# Reshaping a minibinder for FecE, swap by swap

The starting design is a 66-residue minibinder that pairs its strands with those of FecE, the Fe(3+) dicitrate transport ATP-binding protein from Pseudomonas.

Target sequence: MQELVAAGFWGTRLTPQQRSERLHAVLEDWCLSGLEQRPLMALSGGELQRALLARMSLAEAPVLLLDEPHAALDEDGQALCWKHIHAWHDEGRTVVVVCHDLASVRQHTQQVVQIKSTGCRFGPSKELIRPQPHMQVA

Starting binder: GIKIALDGNAIIEVEIEEDEYPIIKFDPETNILEIGKPVKDKEEYKKKLKEYAKEAGEDKVAVLVN

Predicted complex (target, then binder):
């Protein structure tokens, strides 16, 4: 498992000691401590997803594009994922999340692009995603 | 495709209908989000997103695809 996560150091300027320290920290941050030597095929879907997200944490790219990052996660794992997405944004990164679940969008995002059979809408998440029966027809 | 100019660093959700996989690209130099024609084959979608990340530069865009 840790080799999958450590692939995120590719192209970084970290020393071997800095990589070791950072690897242990990111595994702890993603609740993967004790799974370091676990074969990938023995990981649960949620454990594998957290490992992929941990690898993402090591990337230095200013843009992160995440396709359904919550799909394999339980409630606690989803909350952890949003915590890290917000931390990445606070570091100055742009984070694009692709999903079909409206429940968390309004709470956790600033802007939404809605792609529906009736058209495409773009704007503030709290404006476009309302629980009220106020429907717009395009 | 559809092109959307963002006004800075943000957390952006692209909300999609089930079984549709829009090809999404973002250029950090222009802050333009581009939304292309969706594909219905998840493996083709994954391949195209990985190709996009390679073309954009892995030091500029990191992609997570399940």
């Amino acid at each position: 498992m840790q080799e999958l996560v450590a692939a995120g150091f590719w192209g970084t300027r970290l020393t071997p000691q800095q990589r070791s320290e950072r690897l242990h920290a990111v595994l702890e941050d993603w609740c993967l401590s004790g799974l370091e030597q676990r074969p990938l095929m023995a990981l649960s879907g949620g454990e594998l997803q957290r490992a992929l997200l941990a690898r993402m944490s090591l990337a230095e790219a200013p843009v992160l594009l995440l396709d359904e990052p919550h799909a394999a996660l339980d409630e606690d794992g989803q909350a952890l994922c949003w915590k890290h997405i917000h931390a990445w944004h606070d570091e100055g990164r742009t984070v694009v999340v692709v999903c079909h679940d409206l429940a968390s969008v309004r709470q956790h995002t600033q802007q939404v692009v809605q792609i529906k059979s009736t058209g495409c809408r773009f704007g503030p998440s709290k404006e476009l995603i309302r629980p009220q029966p106020h429907m717009q027809v395009a | 495709g559809i092109k959307i100019a963002l006004d800075g660093n943000a957390i952006i959700e692209v909300e999609i209908e089930e079984d549709e996989y829009p090809i999404i690209k973002f250029d950090p130099e222009t802050n333009i989000l581009e939304i292309g024609k969706p594909v219905k084959d998840k493996e083709e979608y994954k391949k195209k997103l990985k190709e996009y990340a390679k073309e954009a530069g892995e030091d500029k865009v990191a992609v997570l695809v399940n």

All structures and binding outcomes here come from computation, and none has been measured.

The binder's second strand, Ala10 to Glu15, runs between two target strands, hydrogen bonding to target Val95 to Cys99 on one side and target Gln111 to Ile115 on the other. Its fifth strand, Val61 to Leu64, follows target Val63 to Asp67 and sets binder Leu64 against a target helix.

Each variant is built on and compared with the reference, the best design so far. Residues belong to the binder unless marked as the target's.

## 1. Ile16→Val

Q: What does Ile16→Val do in the loop after the second strand?

A: Predicted affinity holds about level, and the reference stays. The shorter valine still meets target Ile115, but trades target Val98 and a backbone bond with target Cys99 for contact with target His100.

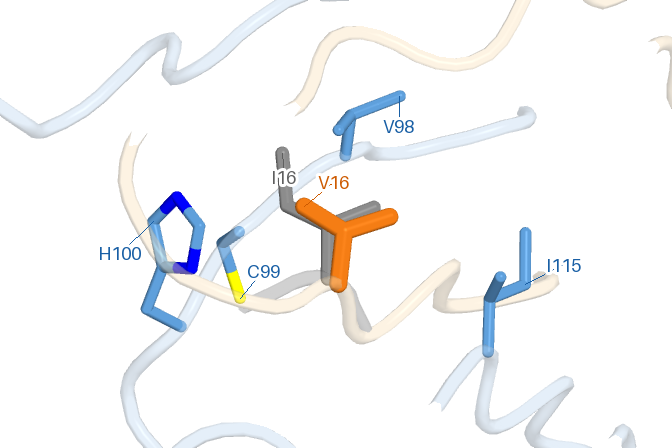
Ile16→Val near target Val98, His100 and Ile115, with the old side chain gray, the new one orange and target residues blue. Throughout, dashed lines are the polar contacts of just the one model drawn; some don't hold up in repeat predictions, and the text doesn't count them.

## 2. Val14→Ile/Tyr45→Arg/Ala62→Arg

Q: How does Val14→Ile/Tyr45→Arg/Ala62→Arg fare?

A: It ranks about the same and is not kept. Ile14 adds target Val96, while Arg45, in the helix, replaces tyrosine's hydrogen bond to target Asp67 with a salt bridge. Arg62 reaches target Ala59 and Ala61. Extra contacts need not bring a net gain.

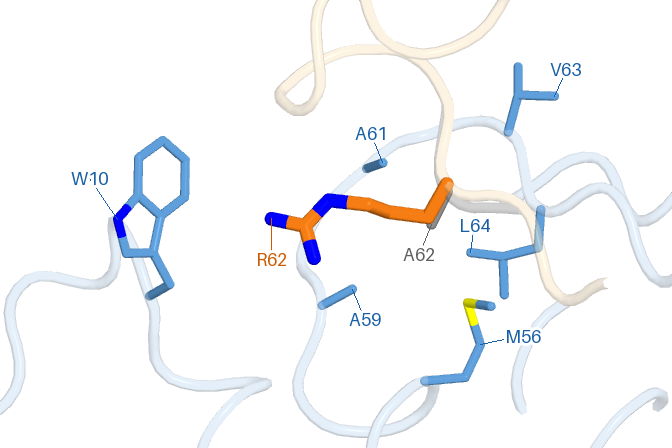
Ala62→Arg beside target Met56, Ala59 and Ala61.

## 3. Ala62→Ile/Leu64→Tyr/Asn66→Lys

Q: What follows from Ala62→Ile/Leu64→Tyr/Asn66→Lys near the C-terminus?

A: Computed binding goes down. Ile62 and Tyr64 both add contacts, but Lys66 loses asparagine's hydrogen bonds to target Gln49 and the backbone of target Asp67 and Glu68. Leu6 also leaves target Phe122. Losing the short amide may be the cost, though no swap is isolated.

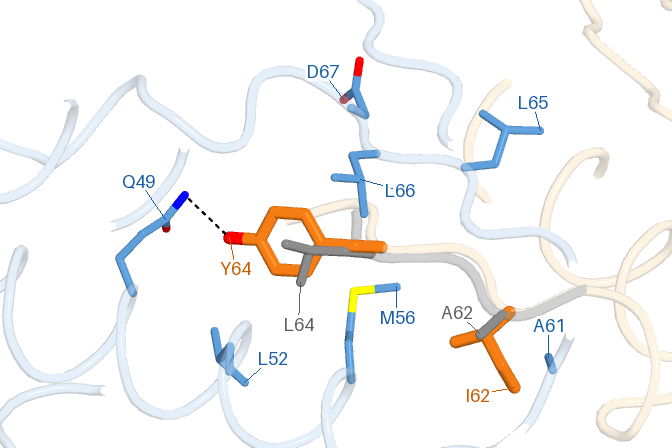
Leu64→Tyr and Ala62→Ile near target Gln49, Leu52, Met56 and Ala61.

## 4. Glu15→Phe

Q: What happens with Glu15→Phe at the end of the second strand?

A: The variant is predicted to bind more tightly and becomes the reference. Phe15 gives up a hydrogen bond to target Gln114 but lies against target Asp101, Leu102 and Gln114, and Glu17 gains a backbone bond with target Ile115. The ring may cover the leucine better, or removing a negative charge near the aspartate may help.

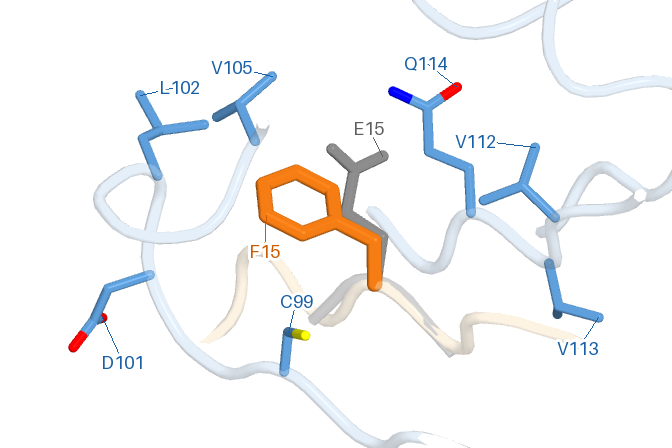
Glu15→Phe beside target Asp101, Leu102 and Gln114.

## 5. Ile4→Arg/Glu17→Arg/Tyr21→Arg

Q: What is the effect of Ile4→Arg/Glu17→Arg/Tyr21→Arg?

A: Predicted affinity decreases sharply, and the binder cannot be placed reliably. In the reference, first-strand Ile4 meets target Phe122, while loop residues Glu17 and Tyr21 respectively bond to target Gln114 and graze target His100. A charge facing the phenylalanine is one plausible problem, but there are no dependable new contacts to check.

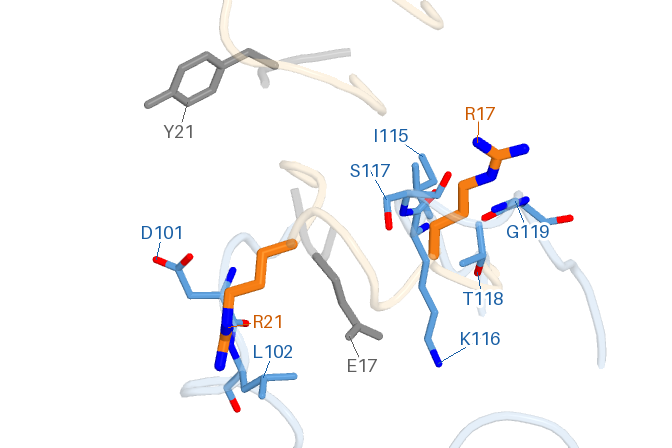
Glu17→Arg and Tyr21→Arg, laid onto the reference pose, near target Asp101, Ile115 and Lys116.

## 6. Ile24→Phe

Q: How does the third strand respond to Ile24→Phe?

A: The variant ranks worse. Isoleucine touches target Leu65, and the ring extends to target Val96 and Val98 as well. Elsewhere, Asn9 and Ala10 lose hydrogen bonds to target His89 and Thr94, so the added bulk may nudge the binder out of position.

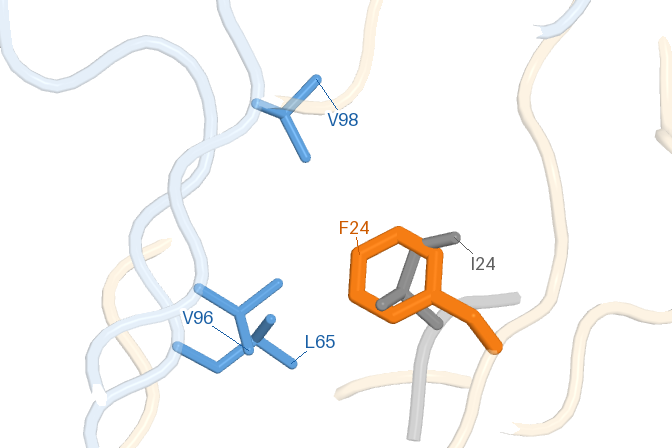
Ile24→Phe against target Leu65, Val96 and Val98.

## 7. Ile12→Ala/Glu58→Gln/Leu64→Phe

Q: Where does Ile12→Ala/Glu58→Gln/Leu64→Phe land?

A: It is predicted to bind more weakly. Ala12 keeps its strand pairing but loses target Gln111. Loop residue Gln58 adds a hydrogen bond to target Trp10, and Phe64 adds target Gln49 and Pro69, while Ala10 and Asn66 lose bonds to target Thr94 and Asp67. Either the smaller alanine or the bulkier ring could be responsible.

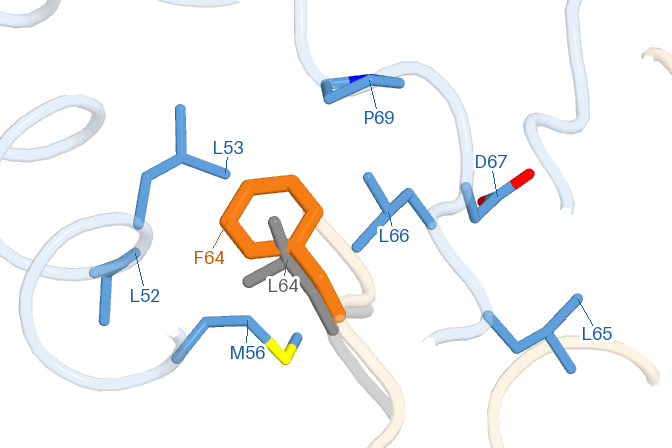
Leu64→Phe among target Leu52, Leu53, Met56 and Pro69.

## 8. Pro28→Ile

Q: What does Pro28→Ile do in the loop after the third strand?

A: Computed binding goes down steeply, leaving no trustworthy pose. Pro28 rests against target Val63, a nonpolar contact that isoleucine could in principle make too. That contact does not explain the drop; perhaps proline's rigid ring shapes the loop.

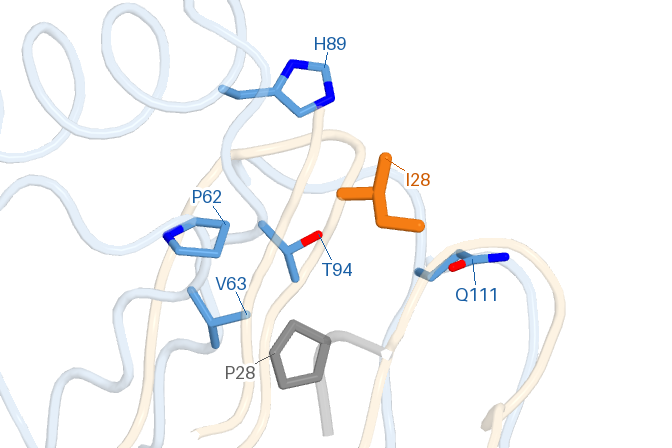
Pro28→Ile, laid onto the reference pose, near target Pro62, Val63 and Thr94.

## 9. Asn9→Leu

Q: What comes of Asn9→Leu, just before the second strand?

A: Predicted affinity decreases. Asparagine hydrogen bonds to the backbone of target His89 and Arg93, which leucine's side chain cannot do, and the leucine only skims the surface. Ala10 and Glu13 also lose bonds to target Thr94 and Gln111, suggesting that the amide anchors the start of the strand.

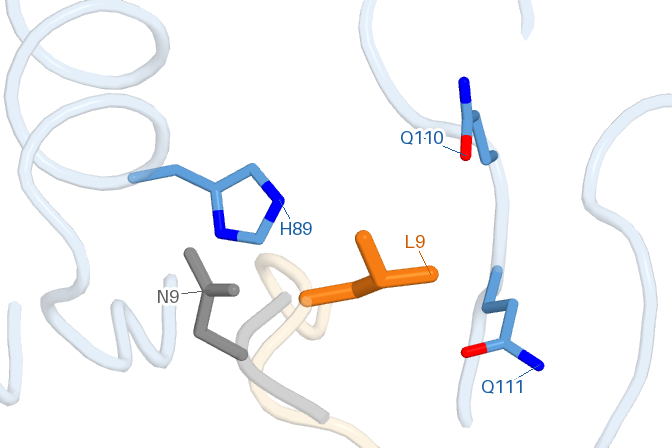
Asn9→Leu near target His89, Gln110 and Gln111, with the reference binder laid onto the new pose.

## 10. Asn31→Gln

Q: Does Asn31→Gln in the fourth strand change anything?

A: It ranks worse. Asn31 brushes target Thr94, whereas Gln31 finds no lasting partner. Asn9 shifts a hydrogen bond from target His89 to target Gly92, Ala10 loses its bond to target Thr94, and Glu18 gains one to target Ser117. These mixed changes offer no clear explanation.

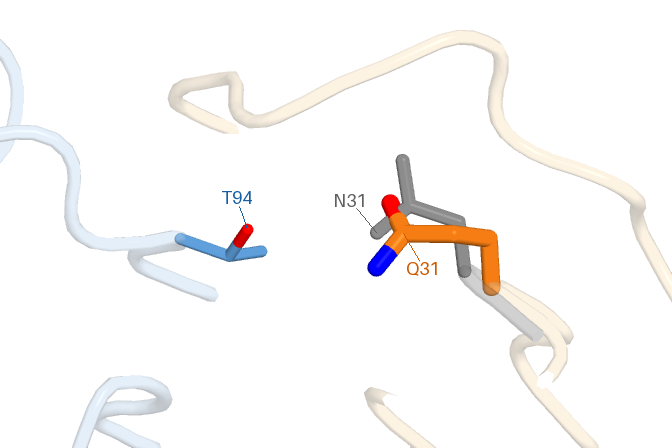
Asn31→Gln beside target Thr94.

## 11. Glu13→His/Phe15→Glu/Glu17→Asp

Q: How does Glu13→His/Phe15→Glu/Glu17→Asp fare along the second strand and the following loop?

A: Predicted affinity increases, making this the reference. His13 adds a hydrogen bond to the backbone of target Cys99 and contacts with target Val105 and Val112. The restored Glu15 bonds to target Gln114 and forms a salt bridge with target Lys116. Asp17 keeps only light contacts, and Val14 loses target Val98 and Cys99.

Histidine, often neutral, may suit the valine-lined site better than a carboxylate, but the swaps share the credit.

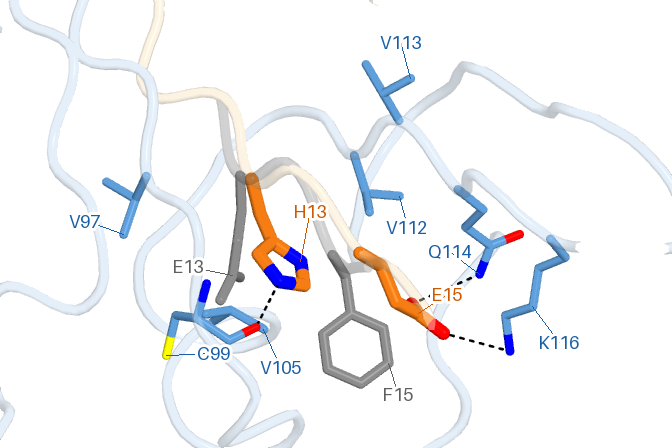
Glu13→His and Phe15→Glu near target Cys99, Val105, Gln114 and Lys116.

## 12. Gly8→Asn/Asn9→Leu/His13→Phe

Q: What happens with Gly8→Asn/Asn9→Leu/His13→Phe?

A: The variant is predicted to bind much more weakly. Loop residue Asn8 loses glycine's faint contact with target Thr94, Leu9 forfeits the bonds to target His89, and Phe13 loses those to target Cys99 and Gln111. Ile11 also unpairs from target Gln110. Although Val14 regains its contacts, removing both polar anchors probably loosens the strand's start.

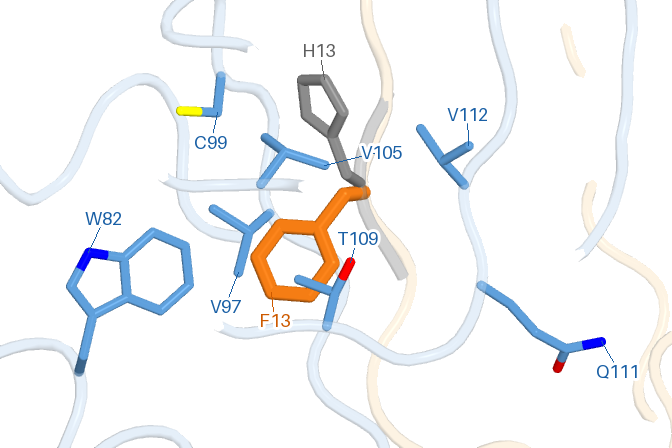
His13→Phe among target Cys99, Val105, Thr109 and Val112.

## 13. Pro22→Gln/Asp59→Glu/Leu64→Tyr

Q: What is the result of Pro22→Gln/Asp59→Glu/Leu64→Tyr?

A: It ranks far worse, and its placement is uncertain. In the reference's loops, Pro22 meets target Val98 and Asp59 grazes target Glu60 to Pro62, while Leu64 nestles against target Leu52, Leu53 and Met56. Polar groups at two nonpolar sites may hurt, as may losing proline's stiffness.

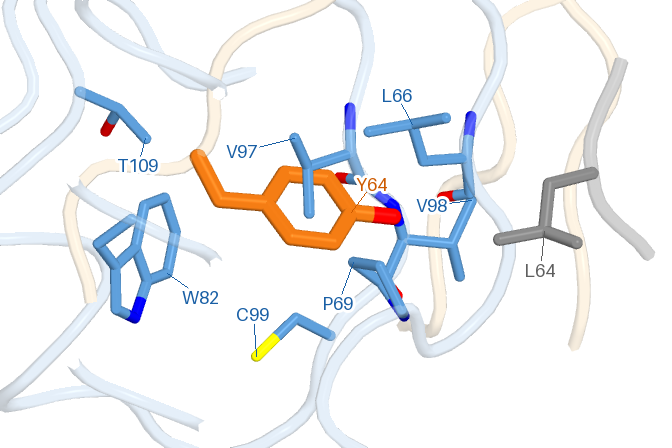
Leu64→Tyr, laid onto the reference pose, with target Leu66, Pro69 and Trp82.

## 14. Ile11→Val/Ile12→Leu/Leu64→Ile

Q: How do the aliphatic swaps Ile11→Val/Ile12→Leu/Leu64→Ile play out?

A: Computed binding goes down a long way. Val11 leaves target Ile85, His86 and His89 for the reference's His13 site, by target Val105 and Thr109. Leu12 pairs with target Val97 and Cys99 instead of target Val95 and Val97, and Ile64 loses target Pro69. The second strand appears to slip by two residues, suggesting that side-chain shape helps set its alignment.

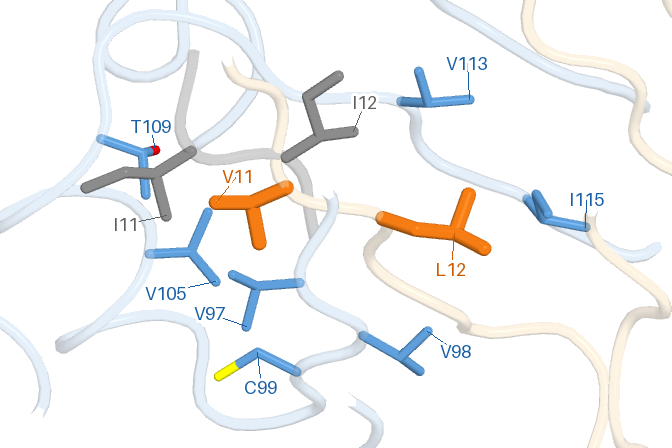
Ile11→Val and Ile12→Leu near target Val97, Cys99 and Val105, with the reference binder laid onto the new pose.

## 15. Ile11→Asn/Ile35→Trp/Ala62→Leu

Q: What does Ile11→Asn/Ile35→Trp/Ala62→Leu do across three strands?

A: Predicted affinity decreases greatly, and no reliable complex emerges. In the reference, Ile11 leans on the helix around target Ile85, Ile35 meets target Val113 and Ile115, and Ala62 pairs with target Val63 and Leu65. Lost nonpolar contact at 11 or crowding at 35 could be at fault.

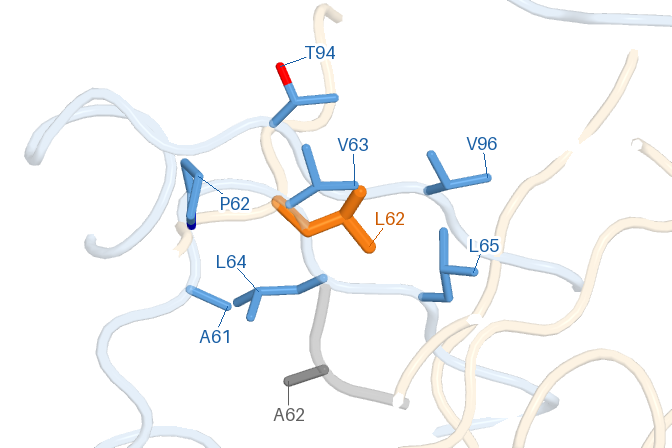
Ala62→Leu, laid onto the reference pose, near target Ala61, Val63 and Leu65.

## 16. Ala62→Pro

Q: How does the fifth strand respond to Ala62→Pro?

A: The variant is predicted to bind more weakly. Proline touches target Ala61 and Leu64 but lacks a backbone NH, and alanine's bond with target Val63 disappears. Lys60 loses its bond to that residue too, and Glu58 leaves target Trp10. Interrupted strand pairing is the likely cause.

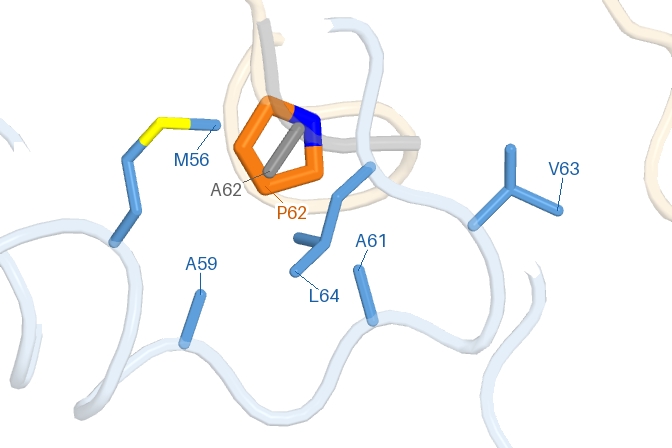
Ala62→Pro beside target Ala61, Val63 and Leu64.

## The best design and what FecE wants

Variant 11 is the best overall: GIKIALDGNAIIHVEIDEDEYPIIKFDPETNILEIGKPVKDKEEYKKKLKEYAKEAGEDKVAVLVN

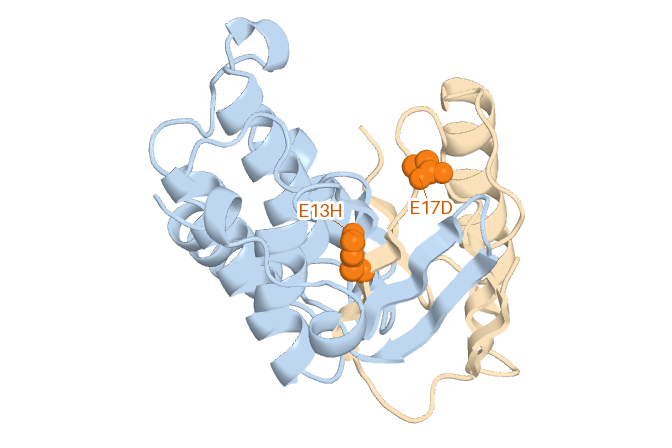
The final complex, with the target pale blue, the binder pale orange and side chains that differ from the start as orange spheres.

This design is predicted to bind far more tightly than the start. Because position 15 returns to glutamate, the net change is just Glu13→His/Glu17→Asp, and neither swap is tested alone.

The predictions favor intact backbone pairing along binder positions 10 to 15 and 60 to 64. They favor keeping the aliphatic side chains Ile11, Ile12, Ile24, Ile35 and Leu64, although only Ile24 is probed by itself. Among polar groups, they favor those that reach the target's backbone: Asn9 most clearly, and probably His13 and Asn66. Position 15 can take phenylalanine, or glutamate alongside His13 and Asp17, and position 16 accepts isoleucine or valine.

They argue against proline at 62, replacing Pro28 with isoleucine, lengthening Asn31, and making the polar anchors hydrophobic. Every variant with an aromatic ring at 24 or 64 also ranks worse. On this target, keeping the strands aligned and bonded appears to matter more than adding side-chain contacts.